Designing a minibinder against osmotically-inducible protein Y

A valine near the end of a helix, just ahead of a short loop, is the landmark of this site on osmotically-inducible protein Y from Pseudomonadota. All the structures and binding effects described here come from computation, and none from measurement.

The target, possibly one domain of the protein: MDDAVITTKVKAAMVNEPSLKASDVKVETNKGTVRLSGFVGSKSEADKAAEIARSVKGVNDVKNDISVK

The starting minibinder, 87 residues long: DEEEEEEELDEERAESIIRAIEEIITIARDEITSPDDAEEVAELFRQILRRWERLPRSERRNRVVRALRKALAALERLIEERRRRQQ

Predicted starting complex, target first:
């Protein structure tokens, strides 16, 4: 699956999640590895973002580099 | 007046969603060539739109709904365009 398609699906799934501010999470995909970064308001939000990324078809690995601020 | 400040925080959430939608459309135009893949993105936007349309009317809700409808229209035109090219 194309990395750009994975990126858009991950971002769209985050927009669909009411507990997240999707623009606070930067999503980068390289060869099926998704790296998440940015700043969120709680650890629960960071964990939810990673859970969402892992659920997207084509994601082989998730690196959760989100900071809680 | 803390309730008024919470409404301003809801404004930031609405803006966050609109910015994310715009980023997704940009990627779709530039990077997604398969109409089937673009359809999958459009279906996710339809799910989001359905959730927002059920919320009580407000300026923030209305802006998000308008952004989603605009994004869906753009995706539908993109999908149709790509499918015609594949004939």
């Amino acid at each position: 699956m194309d990395d750009a398609v994975i990126t858009t699906k991950v971002k769209a799934a985050m927009v669909n999640e009411p507990s997240l501010k999707a623009s606070d999470v930067k999503v980068e995909t390289n060869k099926g590895t998704v790296r998440l970064s940015g700043f969120v308001g709680s650890k629960s939000e960071a964990d939810k973002a990673a859970e969402i990324a892992r659920s997207v078809k084509g994601v082989n690995d998730v690196k959760n580099d989100i900071s809680v601020k | 007046d803390e309730e008024e400040e919470e409404e301003e925080l809801d404004e930031e959430r609405a803006e966050s969603i609109i910015r994310a939608i715009e980023e997704i459309i940009t990627i779709a135009r530039d990077e997604i060539t398969s109409p089937d893949d673009a359809e999958e993105v459009a279906e996710l936007f339809r799910q989001i739109l359905r959730r927002w349309e059920r919320l009580p009317r407000s300026e923030r809700r209305n802006r998000v709904v308008r952004a989603l409808r605009k994004a869906l229209a753009a995706l539908e035109r993109l999908i149709e365009e790509r499918r015609r090219r594949q004939q």

The binder's first two helices lie against the target. Binder Ile24, Ile27, Leu44 and Ile48 make nonpolar contacts, while binder Glu12, Glu23 and Glu40 form salt bridges with target Lys21, Lys11 and Lys9 respectively. Every substitution is in the binder, and each design is made from the best so far, called the reference.

Would ordering E31L+R51K be expected to give a better binder than the starting one?

Result: No, an equivalent one is predicted. Binder Leu31 rests on target Ala4 as the glutamate does, and binder Lys51 hydrogen-bonds to the backbone of target Asn16, which the arginine only grazes. The exchange brings no net benefit, so the reference stays.

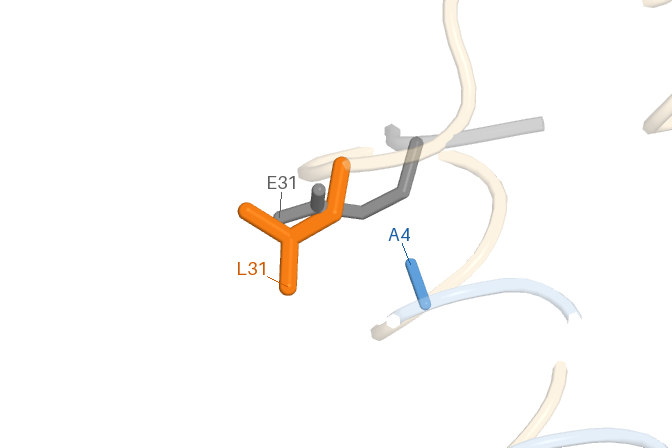
E31L beside target Ala4, with the old side chain gray, the new one orange and target residues blue. The close-ups each come from a single predicted structure, whose polar contacts are dashed; the text follows the consensus of the predictions, so the two can differ.

Would R13T+K70A be predicted to bind less well than the reference?

Result: No, about as well. Binder Thr13 lies against target Lys21, which the arginine scarcely reaches, and position 70, on the binder's third helix, has no lasting contact in either form. Neither substitution is kept.

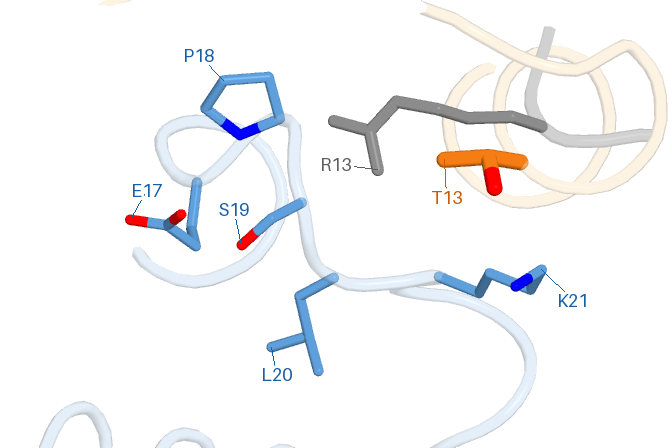
R13T beside the target loop from Glu17 to Lys21.

Compare E15R+I17Q with the reference: which is predicted to bind more tightly?

Result: The E15R+I17Q design, by a wide margin, and it becomes the reference. Binder Ile17 only brushes target Val15, whereas Gln17 presses against it and hydrogen-bonds to the backbone of target Val15, Leu20 and Ala22. Binder Ile21 also gains contact with that valine, as binder Ile48 loses it. An amide both donates and accepts hydrogen bonds, which suits backbone left exposed where a helix ends. Binder position 15 makes no steady contact, so the glutamine is the likelier cause, though it is not tested alone.

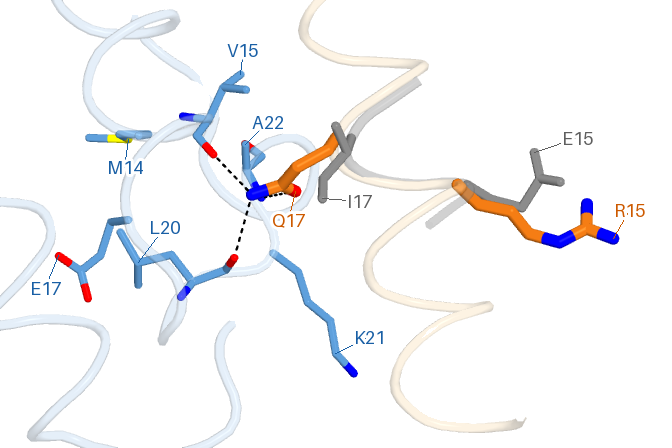
E15R+I17Q with target Val15, Leu20, Ala22 and their neighbours.

Would I21V+F45W be expected to improve on the new reference?

Result: No, it is predicted to bind worse. Binder Val21 still meets target Val15, and binder Trp45 leans on target Ala12, which the phenylalanine hardly touches. However, binder Ile27 loses target Thr8 and Lys11, and binder Ile32 also leaves that threonine. Resizing these side chains may disturb the neighbouring fit.

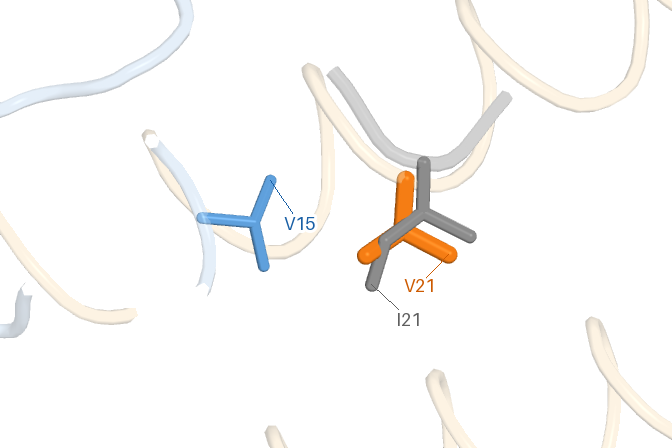
I21V beside target Val15.

Would E12Y+I24K be predicted to bind less well than the reference?

Result: Yes, far less well. In the reference, binder Glu12 pairs with target Lys21, and binder Ile24 nestles among target Thr8, Lys11 and Ala12. The design cannot be placed reliably on the target, so its contacts are unknown. Plausibly, it suffers from both losing an acid and putting a positive charge into a snug site beside a lysine.

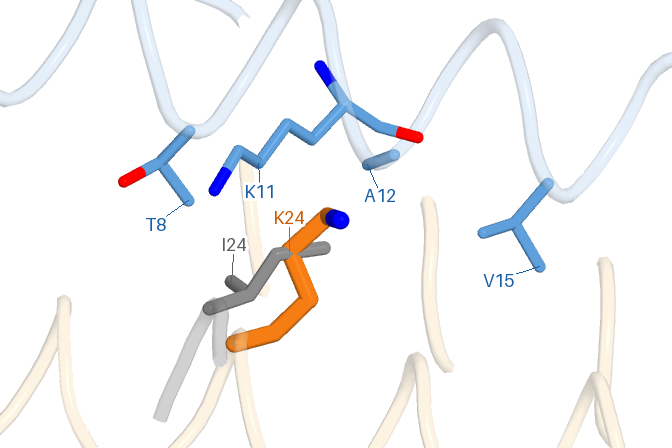
I24K with target Thr8, Lys11, Ala12 and Val15.

Between A28Q+F45D and the reference, which has the tighter computed binding?

Result: The reference, by far. Binder Gln28 reaches target Thr8 more fully than alanine does, but binder Ile27 loses its hold there. Binder Asp45 gives up the phenylalanine's faint contact with target Ala12. A charge in place of an aromatic ring may also unsettle the binder's own core.

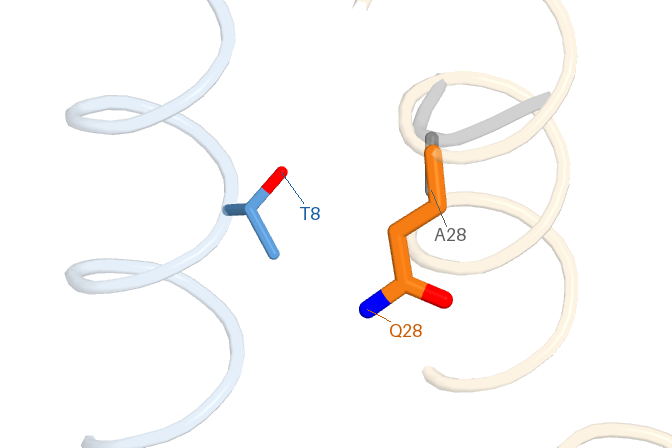
A28Q beside target Thr8.

Would ordering S16E+E23S be expected to give a better binder?

Result: No, a far worse one is predicted. Binder Ser16 hydrogen-bonds to the backbone of target Lys21, Ala22 and Ser23, and to the last one's side chain. Glutamate loses these bonds and brings its charge close to target Asp24, while binder Gln17 lets go of target Ala22. E23S also removes the salt bridge to target Lys11, so both substitutions may contribute.

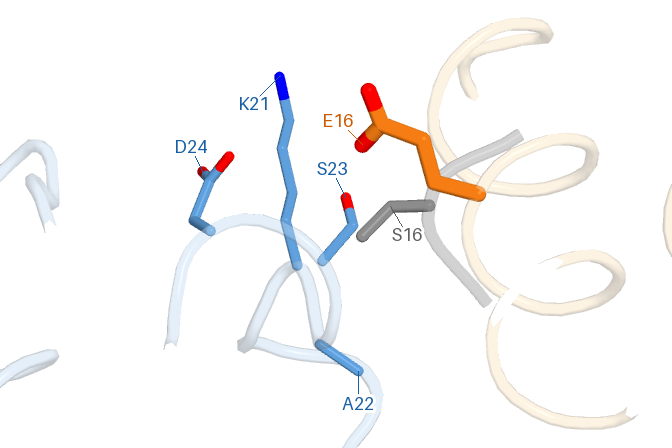
S16E with target Lys21, Ala22, Ser23 and Asp24.

Would Q17D+E40Q have weaker modelled binding than the reference?

Result: Yes, much weaker. Binder Asp17 still touches target Val15 but makes none of the glutamine's backbone hydrogen bonds, probably because it is shorter and its side chain has no donor. Binder Gln40 stays against target Lys9, with a hydrogen bond replacing the salt bridge.

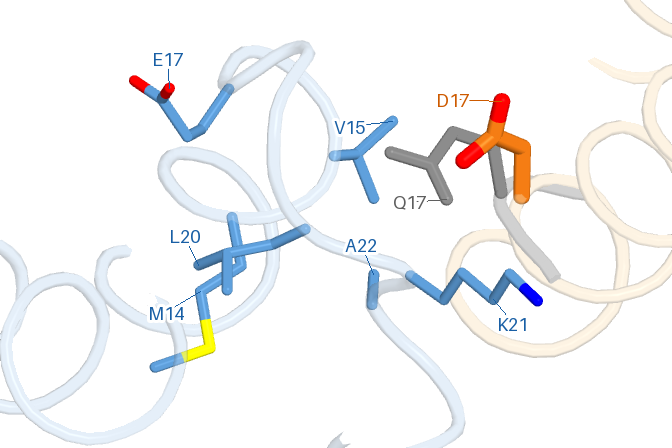
Q17D with target Val15, Leu20, Ala22 and nearby residues.

Compare S16M+F45Y with the reference: which is expected to bind more tightly?

Result: The reference does, by a large margin. Binder Met16 lies on target Ser23 and Asp24 without the serine's hydrogen bonds, and neighbouring bonds to target Pro18, Lys21 and Ala22 disappear too. Binder Tyr45, like phenylalanine, only skims target Ala12. Since a neutral and a charged replacement both accompany large losses, binder position 16 seems to need a small hydrogen-bonding side chain.

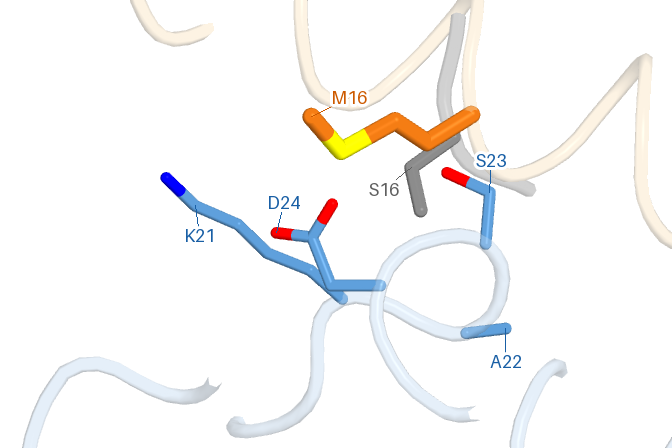
S16M beside target residues Lys21 to Asp24.

Would R13K+R19K give a better predicted binder than the reference?

Result: No, an equivalent one, and it is not kept. Binder Lys13 retains the hydrogen bond to the backbone of target Pro18 while shifting its contact from target Ser19 to Lys21. Binder Lys19 rests on target Ser23 as arginine does. Both preserve the charge and much of the reach.

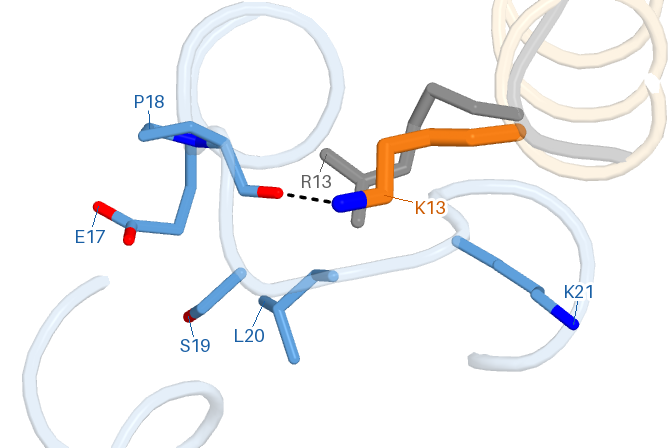
R13K with target Pro18, Ser19, Lys21 and the rest of their loop.

Would I21V+E31I be expected to bind less well than the reference?

Result: Yes, far less well. Binder positions 21 and 31 still touch target Val15 and Ala4 respectively, but binder Arg13 loses its bond to target Pro18, and binder Ile27 and Ile32 slip off target Thr8 and Ala4. Both designs containing I21V fare badly, hinting that isoleucine's extra carbon matters, although neither isolates it.

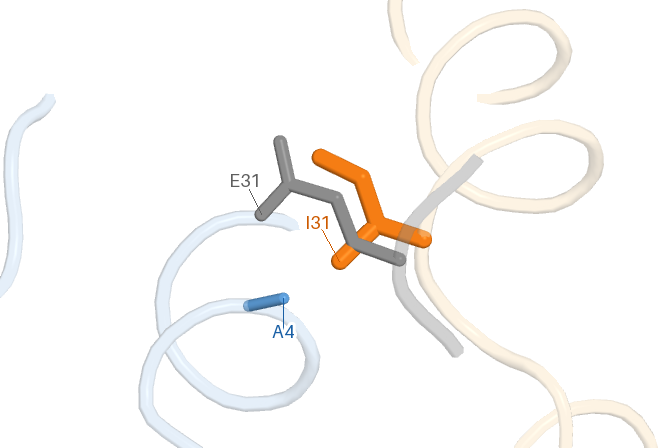
E31I beside target Ala4.

Which is predicted to hold the target more tightly, I48H+W52M or the reference?

Result: The reference, by a long way. Binder Ile48 sits on target Ala12 and Asn16, whereas histidine sits on target Val15 and Asn16. Binder Met52 loses the tryptophan's light touch on that valine. Binder Gln17 also loses its bonds to target Val15 and Ala22, suggesting that this part of the second helix helps position it.

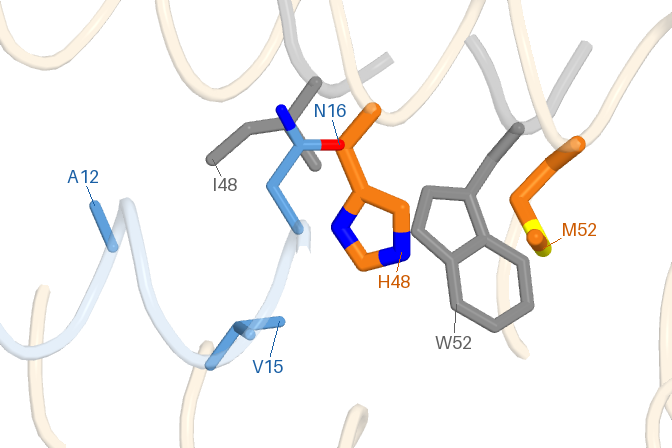
I48H+W52M with target Ala12, Val15 and Asn16.

Would ordering E40R+L44Y be expected to give a better binder?

Result: No, a worse one is predicted. Binder Arg40 loses the salt bridge and hardly meets target Lys9, as expected for like charges. Binder Tyr44 keeps the leucine's contact with that lysine and adds target Ala12, but backbone bonds to target Val15 and Pro18 vanish elsewhere. The added bulk apparently does not compensate.

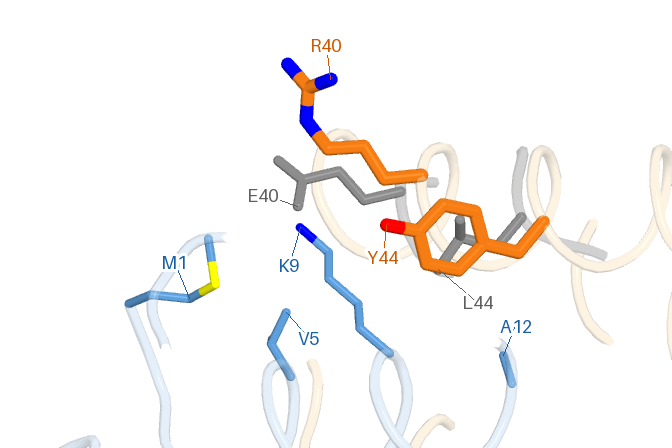
E40R+L44Y with target Met1, Val5, Lys9 and Ala12.

Would I21Y+V41Y have weaker computed binding than the reference?

Result: Yes, far weaker. In the reference, binder Ile21 lies against target Val15 and binder Val41 just reaches target Thr8. No dependable arrangement emerges for the new complex, so contacts cannot explain the loss. The aromatic rings may simply be too large for the space.

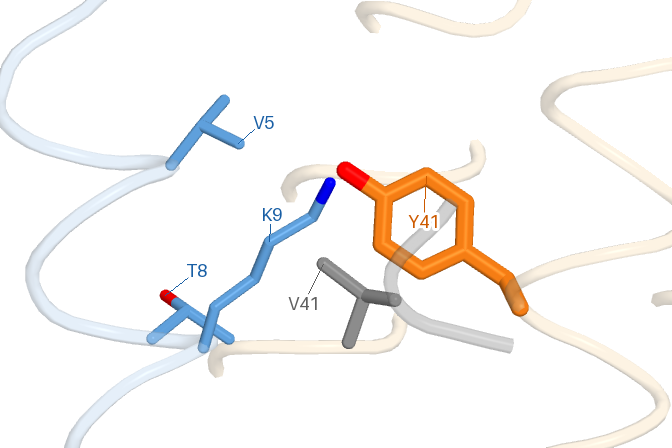
V41Y with target Val5, Thr8 and Lys9.

Compare D37L+L44I with the reference: which is predicted to bind more tightly?

Result: The reference does. Binder position 37 touches target Val5 before and after, and binder position 44 likewise stays on target Lys9. The contacts do not account for the difference.

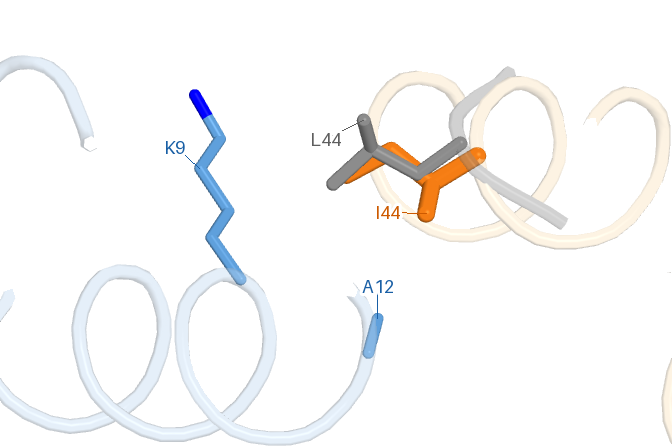
L44I with target Lys9 and Ala12.

Would ordering D1S+E7I be expected to give a better binder?

Result: Yes, a better one is predicted, and it becomes the reference. Both positions lie in the binder's opening loop, with no steady target contact before or after. Binder Ala20 gains contact with target Ser23, but this explains little. Trimming the charge of a very acidic stretch may help indirectly.

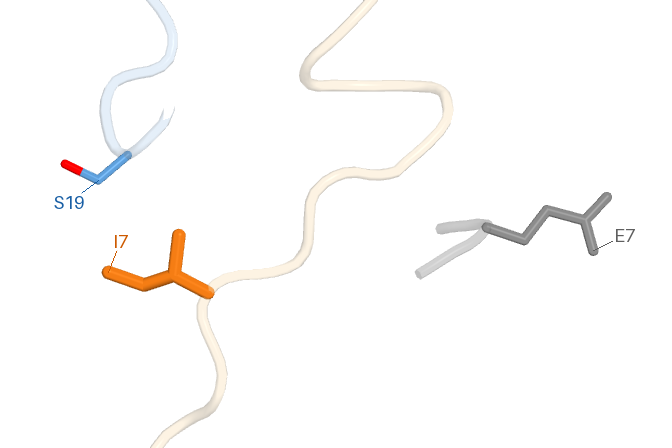
E7I with target Ser19, the old binder laid onto the new pose.

Would R51N+W52Y be predicted to bind less well than this reference?

Result: No, it is predicted to bind better, and both substitutions are kept. In this reference, binder Arg51 hydrogen-bonds to the backbone of target Asn16; asparagine bonds to its side chain instead. Binder Tyr52 preserves the bond that tryptophan now makes to the backbone of target Val15, but gives up contact with target Pro18. The smaller polar pair may fit the end of the target helix better, though their contributions cannot be separated.

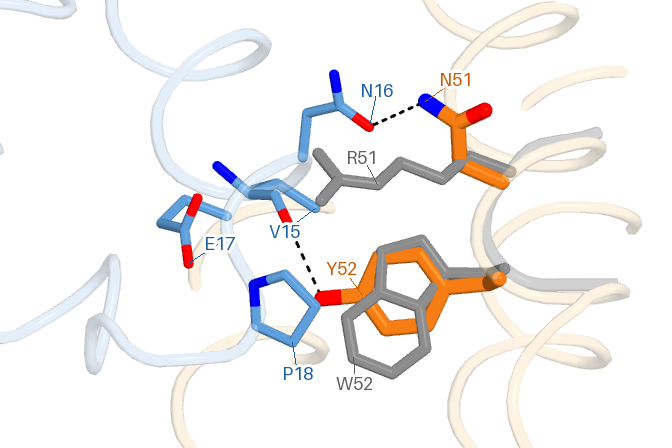
R51N+W52Y with target Val15, Asn16, Glu17 and Pro18.

The best design overall is D1S+E7I+E15R+I17Q+R51N+W52Y. It is predicted to bind far better than the start, and its interface is modelled with confidence.

Its sequence: SEEEEEIELDEERARSQIRAIEEIITIARDEITSPDDAEEVAELFRQILRNYERLPRSERRNRVVRALRKALAALERLIEERRRRQQ

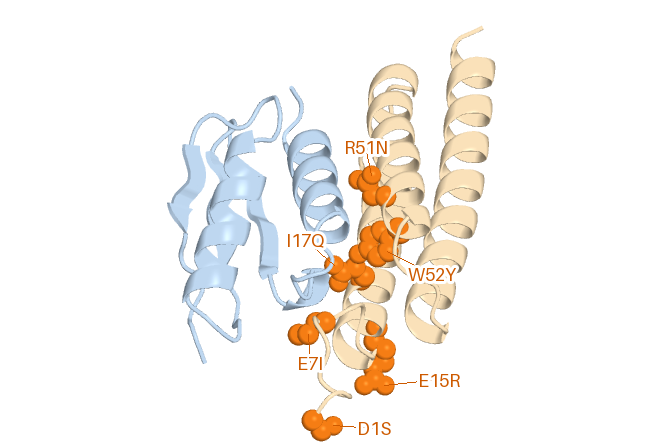
The whole final complex, with the target pale blue, the binder pale orange and side chains that differ from the start as orange spheres.

The predictions favor a binder that hydrogen-bonds to the target's backbone from Val15 to Ser23. That calls for a small serine at binder position 16 and a glutamine, with its reach and its amide, at 17. On the second helix, binder Asn51 and Tyr52 supply further bonds to target Asn16 and Val15.

Along the target helix, they favor medium-sized nonpolar side chains: binder Ile21, Ile24, Ile27, Ile32, Leu44 and Ile48 cover the face running from target Val5 to Asn16. Acids at binder positions 12, 23 and 40 complement target Lys21, Lys11 and Lys9, while binder positions 13 and 19 tolerate the replacements tried.

Because substitutions come in pairs, the warnings are inferences. The predictions favor avoiding long side chains at binder position 16, aspartate at 17 or 45, positive charge at 24 or 40, resizing at 21, and extra aromatic bulk at 41, 44 or 45. A new contact seems to be worth little when it costs the hydrogen bonds around the target's loop.